# Designing a minibinder against an NHLP leader peptide family RiPP

The target is an NHLP leader peptide family RiPP from Chlamydiia.

Target sequence: MEDPTKTIKIWTHLVRKIWDDPSLKDQIQANPHKFFKENGLNIPESQVIEIHENSSKTLHLVIPEKPNKELTDEVLFHIVAGIK

Starting binder: SSLRVRILRATAQRYLREANEVKDPRVRRVILGALQEVSNKIAIIEREGLAEDSRKYLDLIRAMETILTAVRIILIEYRASQ

Folding the sequences together gives this model.
Amino acid sequence: MEDPTKTIKIWTHLVRKIWDDPSLKDQIQANPHKFFKENGLNIPESQVIEIHENSSKTLHLVIPEKPNKELTDEVLFHIVAGIK
Amino acid sequence: SSLRVRILRATAQRYLREANEVKDPRVRRVILGALQEVSNKIAIIEREGLAEDSRKYLDLIRAMETILTAVRIILIEYRASQ
Repeated sequence: MEDPTKTIKIWTHLVRKIWDDPSLKDQIQANPHKFFKENGLNIPESQVIEIHENSSKTLHLVIPEKPNKELTDEVLFHIVAGIK
Repeated sequence: SSLRVRILRATAQRYLREANEVKDPRVRRVILGALQEVSNKIAIIEREGLAEDSRKYLDLIRAMETILTAVRIILIEYRASQ
């Protein structure tokens, strides 16, 4: 991975573009991998991507993936405590 | 705190756990900095008691959603490159 700050800049820019041009919503929904690749984000084709836009009528909530049991509770505790 | 804020906090905490598994310190540092910005924005919402329909609250929520999506993409790109 060459420069991870580039990913933040690109995604922030894309969000603004989609807000300004509703036709881009159709493009990203039709083929998210193509849309991301054309804009410099390289997400493997094996990664399923679903695009969901929040609005005043619709709130999309994401339930996190269940934690991997192979991590010890001690390690998880220290990791979580660091976000405060 | 509002449900929306609690879920964003939980998402940030999950990404923090994943960031600690990132071996490249340059990539890890960028993710941790982004998560710190999310933490800072949550602190603003809570300290100022922002109403959930206020412009400032909604702007902070949108910023956090954008940042967290970018972090997810960084994690995906990084793992694909390993």

All structures and binding effects described here come from computation, not measurement.

## Helix 1 and the target's loops

The first mutant combines R4W and L16V in binder helix 1, where R4 lies against target L59 and L16 against target I79 and I83. The pair compromises predicted affinity, and the starting design stays as the reference. The mutant cannot be placed reliably on the target, so contacts offer no explanation.

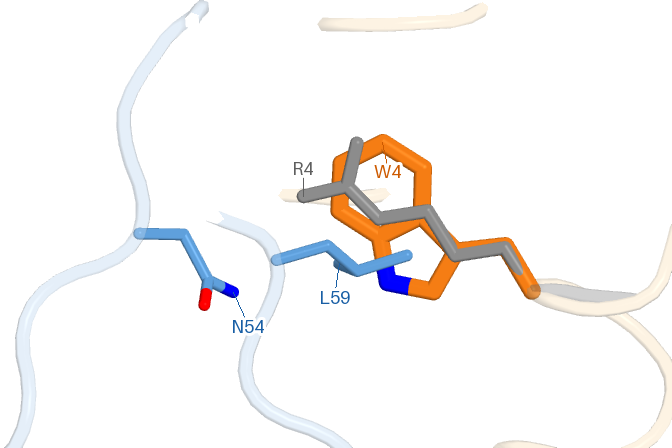
R4W overlaid on the starting pose near target N54 and L59, with the old side chain gray, the new one orange and target residues blue. These views use one predicted model apiece and draw its polar contacts as dashes; the text counts only contacts that most of the models share.

R17Y changes a helix 1 arginine with no stable partner, while A70S changes a helix 3 alanine touching target I8 and W11. This variant shows a gain in predicted affinity and becomes the reference. Y17 settles against target P67, N68 and L71 and hydrogen-bonds to N68, while S70 keeps only I8. A ring covering proline and leucine is the likelier source of the gain, though neither mutation is tested alone.

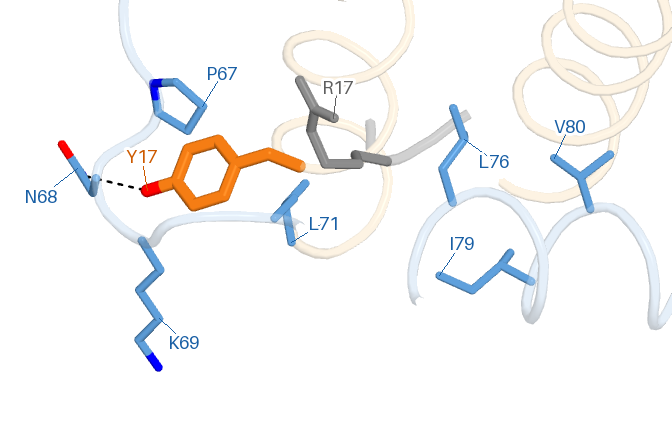
R17Y with target P67, N68, L71 and nearby residues.

## Helix 3 and the target's N-terminal region

V30A shortens a helix 2 residue resting on target P4 and T5. It comes with E77Y in helix 3, where the glutamate touches target M1 and hydrogen-bonds to T7 and the N42 backbone. With both in place, predicted binding falls, and neither is kept. A30 loses T5. Y77 reaches L41 and I43 but gives up M1 and the T7 hydrogen bond, and binder I73 loses target W11 and L41. The ring may be displacing its neighbour's packing.

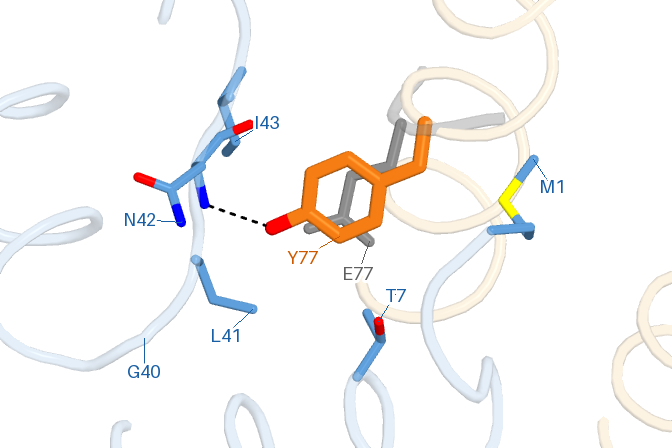
E77Y among target M1, T7, L41, N42 and I43.

Y17R removes the tyrosine from target P67, N68 and L71, and T66I replaces a helix 3 threonine touching target T12. These mutations severely compromise predicted affinity and are dropped. I66 adds target V15, but R17 finds no lasting partner, the binder shifts, and its R14 and L16 lose contacts. Helix 1 appears to have lost its grip, though either mutation could cause the shift.

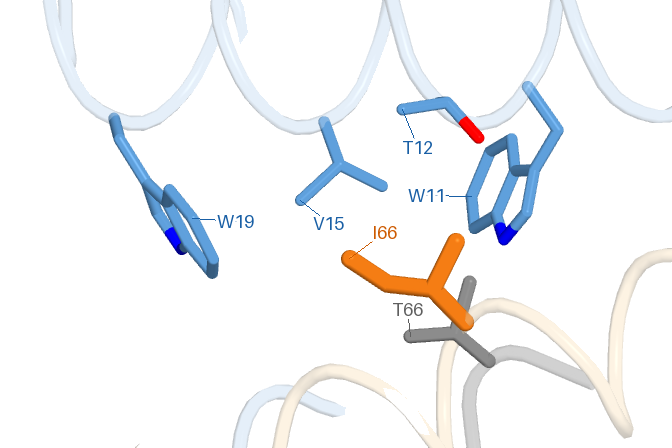
T66I beside target W11, T12, V15 and W19.

Q36W enlarges a helix 2 residue next to target V80, and I74Y a helix 3 residue nestled among target M1, P4, T7 and I8. The result is a large loss in predicted affinity, so the reference stands. W36 still meets V80. Y74 gains D3 and a hydrogen bond to the E2 backbone but leaves I8, while binder R26 and V27 lose their links to M1. The ring probably fits this hydrophobic spot less well than isoleucine.

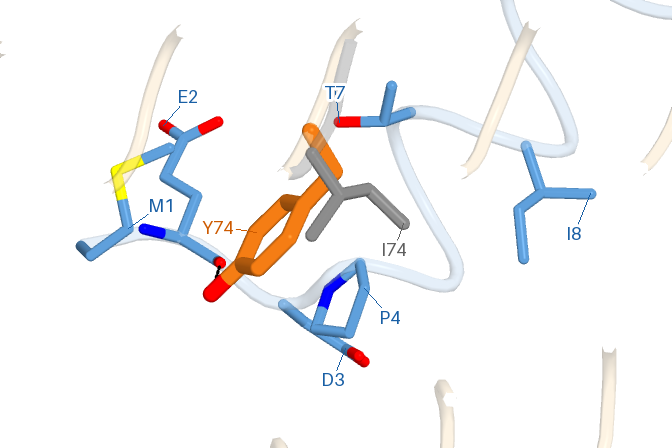
I74Y with target M1, E2, D3, P4, T7 and I8.

S70A reverts the serine beside target I8, and I73L alters an isoleucine contacting target T7, W11, L41 and I43. Predicted binding falls, and the mutant is set aside. A70 recovers W11, but L73 holds only W11 and I43. Moving the branch point along the side chain plausibly spoils the fit at position 73.

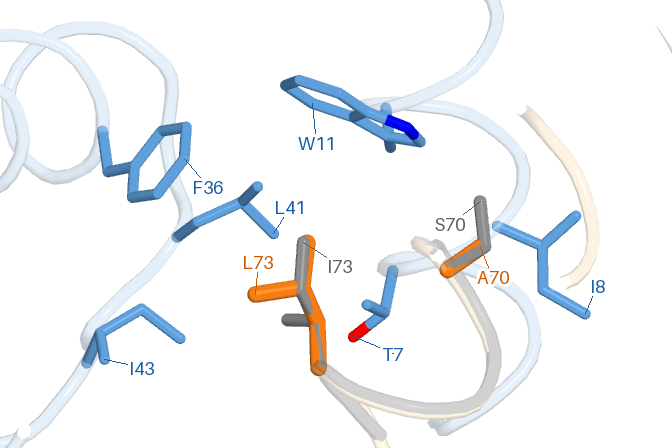
I73L and S70A with target T7, I8, W11, L41 and I43.

## The flanks of helices 1 and 3

At the start of helix 1, L3 touches target L61 and R4 touches target L59. The mutations L3M and R4L compromise predicted affinity and are not retained. M3 keeps L61, while L4 only grazes L59 and L61. Arginine's long aliphatic stem may reach a surface that leucine cannot.

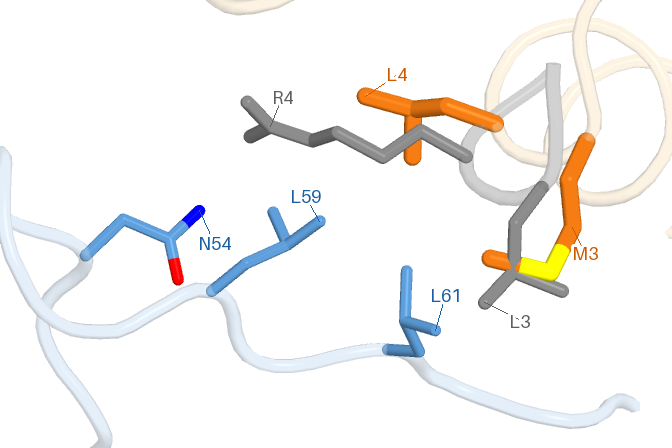
R4L and L3M near target N54, L59 and L61.

Q13K changes a helix 1 glutamine that skims target L71, T72 and D73, and I76T a helix 3 isoleucine lying on target P44 and Q47. This variant shows essentially no change in predicted affinity, and the reference is unchanged. K13 forms a salt bridge with D73, hydrogen-bonds to the L71 backbone and touches L71 and L76, while T76 loses Q47. The effects may cancel, or both may be small.

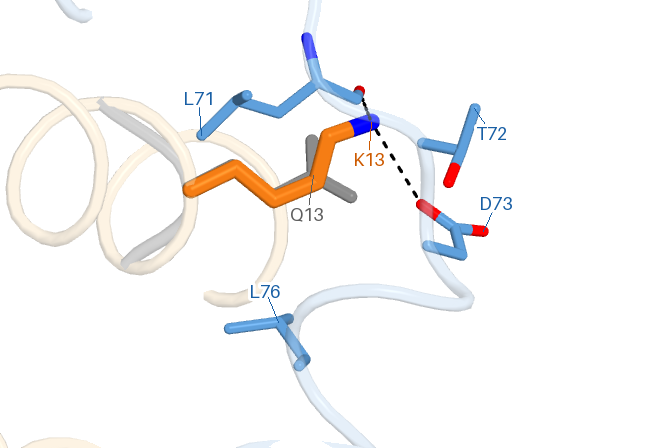
Q13K with target L71, T72, D73 and L76.

A10K lengthens a helix 1 residue touching target P64. E77D shortens the glutamate that touches target M1 and hydrogen-bonds to T7 and the N42 backbone. With these in place, predicted binding rises, giving a new reference. K10 only brushes P64, D77 sits against M1 and N42 without either hydrogen bond, and binder S81 now meets M1. The shorter acid may suit the target's N-terminus, but the contacts do not readily explain the gain.

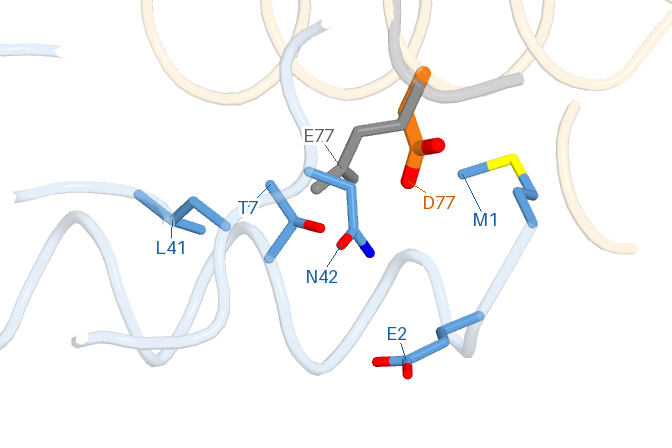
E77D with target M1, E2, T7, L41 and N42.

Y17R again removes the ring from target P67, N68 and L71, now alongside D77E at the aspartate touching target M1 and N42. The pair compromises predicted affinity and is discarded. R17 holds only P67. E77 recovers its hydrogen bonds to T7 and the N42 backbone, but neither it nor binder S81 touches M1. Those bonds apparently do not make up for the lost packing.

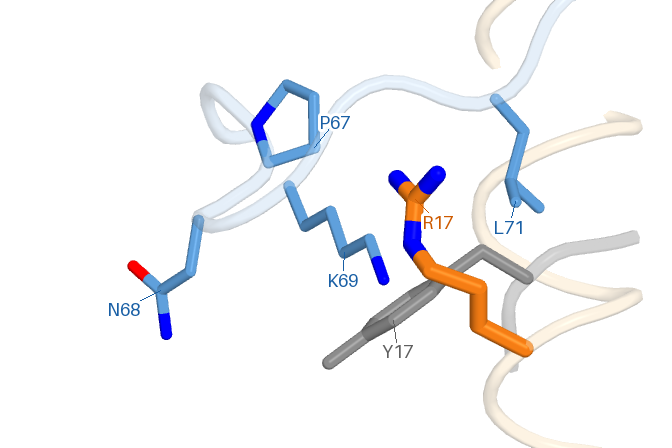
Y17R with target P67, N68, K69 and L71.

## The surfaces around target P4, I8 and I83

L32M changes a helix 2 leucine against target I79, and I74W the isoleucine against target P4, T7 and I8. The variant registers a loss in predicted affinity and goes no further. M32 keeps I79. Like tyrosine before it, W74 reaches the E2 backbone and abandons I8, and binder V27 again loses M1. The repetition suggests that large rings are poorly accommodated here.

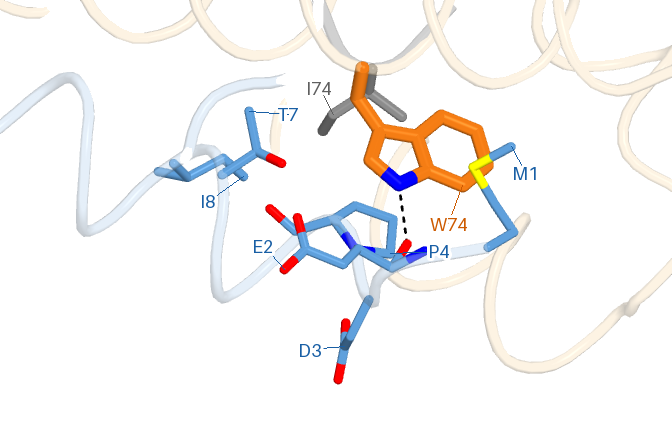
I74W with target M1, E2, D3, P4, T7 and I8.

R9Y replaces a helix 1 arginine lying along target I83, and S70Y the serine facing target I8. Predicted binding falls sharply, and the reference is kept. No trustworthy arrangement of the complex emerges. A tyrosine may simply not fit where alanine and serine do, but R9Y could also be responsible.

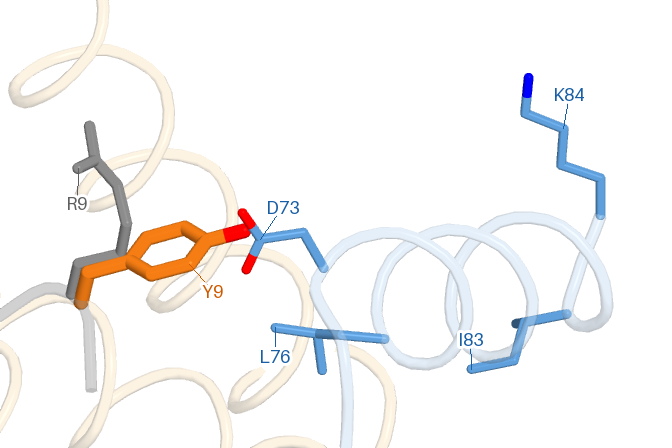
R9Y near target D73, L76, I83 and K84.

R9Q changes the same arginine at target I83, this time with T11Y at a helix 1 threonine touching target P64. These mutations badly compromise predicted affinity and are rejected. Q9 has no persistent partner, Y11 meets V62 in place of P64, and binder L3 and L32 lose target L61 and I79. The damage probably extends to how the helices sit.

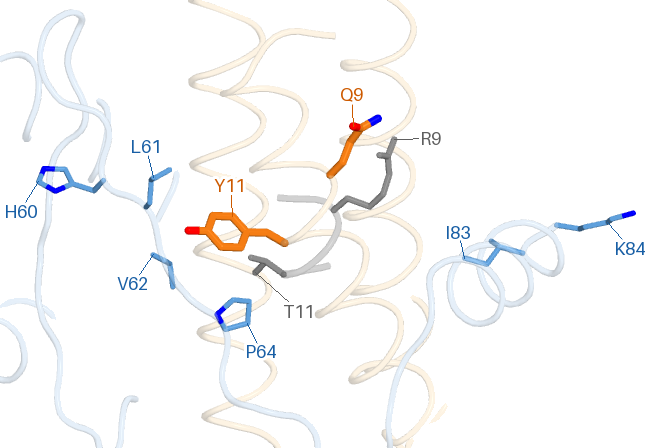
T11Y and R9Q with target V62, P64, I83 and neighbouring residues.

R26Y replaces a helix 2 arginine that only grazes target D3 and P4, and I67K a helix 3 isoleucine with no regular target contact. Here there is a gain in predicted affinity, and the mutant becomes the reference. Y26 rests on P4 and hydrogen-bonds to D3, K67 lightly touches I8, and binder I73 regains W11. As at position 17, a tyrosine against a proline is an attractive explanation, although K67 may contribute.

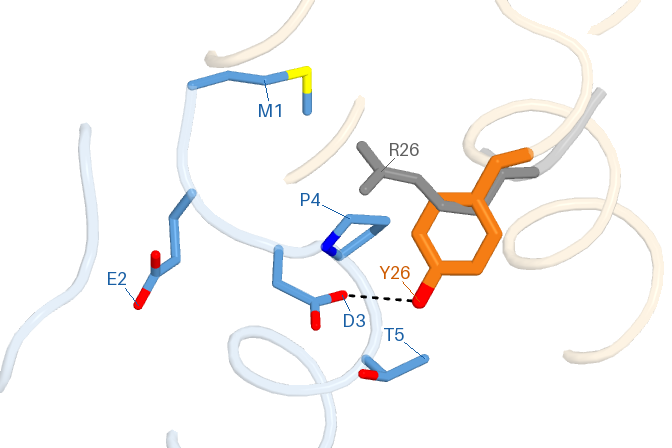
R26Y with target D3, P4 and the adjoining N-terminal residues.

## Target W11 and the loops facing helix 1

Q36N shortens a glutamine in faint contact with target V80, and S70A again reverts the serine at target I8. Predicted binding stays about level, so the reference remains. N36 touches V80 and I83, A70 adds W11, and the backbone of binder T66 hydrogen-bonds to W11. Alanine and serine seem similarly acceptable at 70, which points toward Y17 for the earlier gain and I73L for the earlier loss.

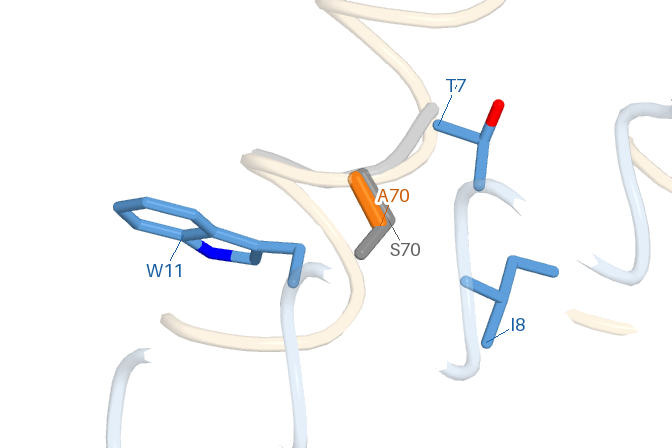
S70A with target T7, I8 and W11.

L32F enlarges the leucine now against target I83, and T66D puts a charge on the threonine against target T12 and V15. The mutations heavily compromise predicted affinity and are not adopted. The binder has no dependable placement, so the cause is uncertain. A carboxylate would be costly to bury beside V15, and the phenylalanine could add crowding.

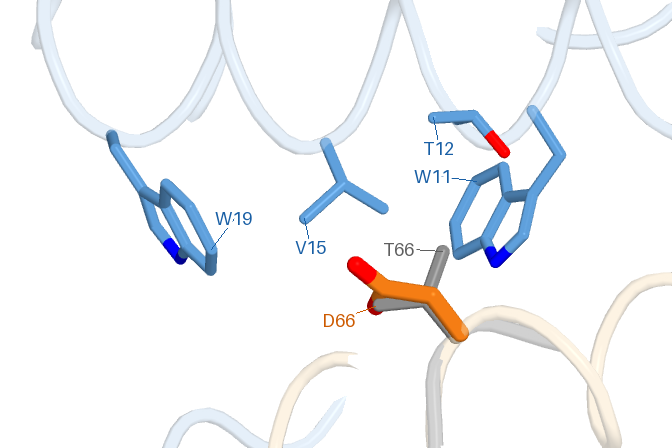
T66D overlaid on the reference pose near target W11, T12, V15 and W19.

Y17R replaces the tyrosine on target P67. It is paired with D77Q, where the aspartate touches target M1 and N42 and now hydrogen-bonds to the E2 backbone. This variant shows a loss in predicted affinity, leaving the reference in place. R17 touches P67 and K69 and bonds to the K69 backbone. Q77, like glutamate, bonds to T7 and the N42 backbone, and it leaves M1. Again, added hydrogen bonds seem not to compensate, though the two mutations cannot be separated.

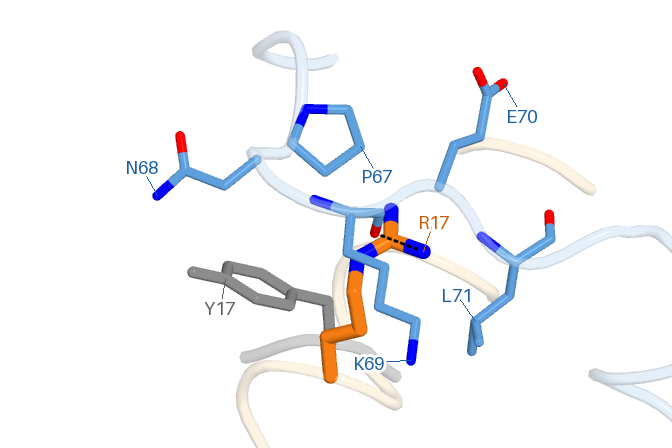
Y17R with target P67, N68, K69, E70 and L71.

R4F replaces the arginine on target L59, and K67G removes the lysine that skims target I8. With both in place, predicted binding falls steeply, and neither is carried forward. F4 touches L59 and L61, while G67 has no consistent contact. Glycine may destabilize helix 3, although every mutant lacking R4 has also fared worse.

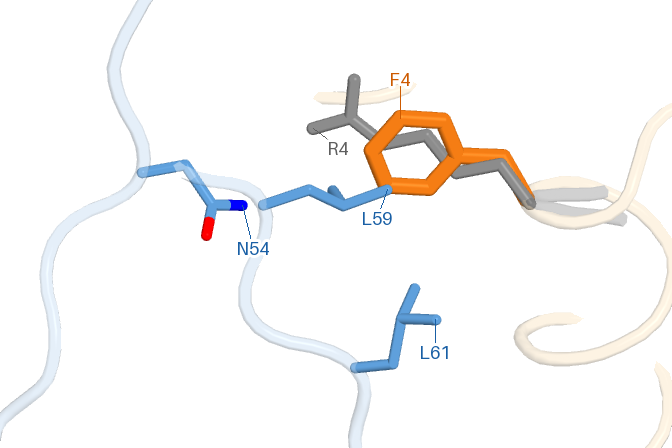
R4F near target N54, L59 and L61.

## What this target wants

The best design carries A10K, Y17 and Y26 in place of arginines, I67K, A70S and E77D. It is predicted to bind far better than the start, with a confidently modelled interface.

Final binder: SSLRVRILRKTAQRYLYEANEVKDPYVRRVILGALQEVSNKIAIIEREGLAEDSRKYLDLIRAMETKLTSVRIILIDYRASQ

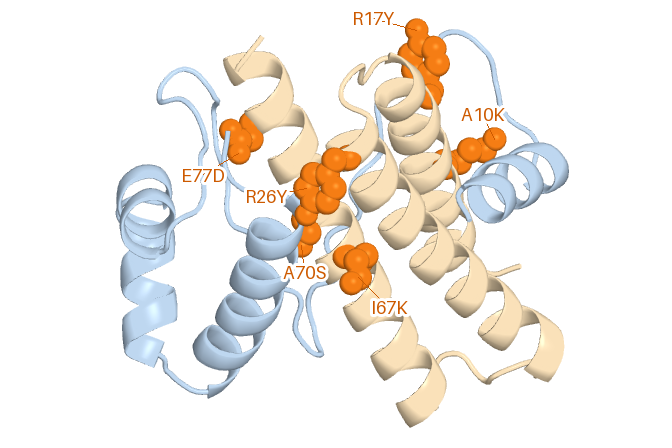
The final complex, with the target pale blue, the binder pale orange and side chains that differ from the start as orange spheres.

Because mutations came in pairs, preferences at single positions are inferences. The predictions favor compact side chains along binder helix 3: isoleucine at 73 against target T7, W11 and I43, isoleucine at 74 against P4, T7 and I8, serine or alanine at 70, and threonine at 66 against T12 and V15. At 77 they favor aspartate, close to target M1 and N42, over longer residues. Binder R62, T69, Y78 and A80 also contact this face but were never varied.

On helices 1 and 2, the predictions favor tyrosines at 17 and 26, against target P67 and P4, and keeping the arginines at 4 and 9. Binder I7, L16, V30 and L32 supply aliphatic packing, and R14 forms a salt bridge with target E65.

The predictions argue against rings at 4, 70, 74 and 77, isoleucine or aspartate at 66, and glycine at 67. They also warn against trading snug packing for extra hydrogen bonds, which repeatedly appear in mutants expected to bind less well.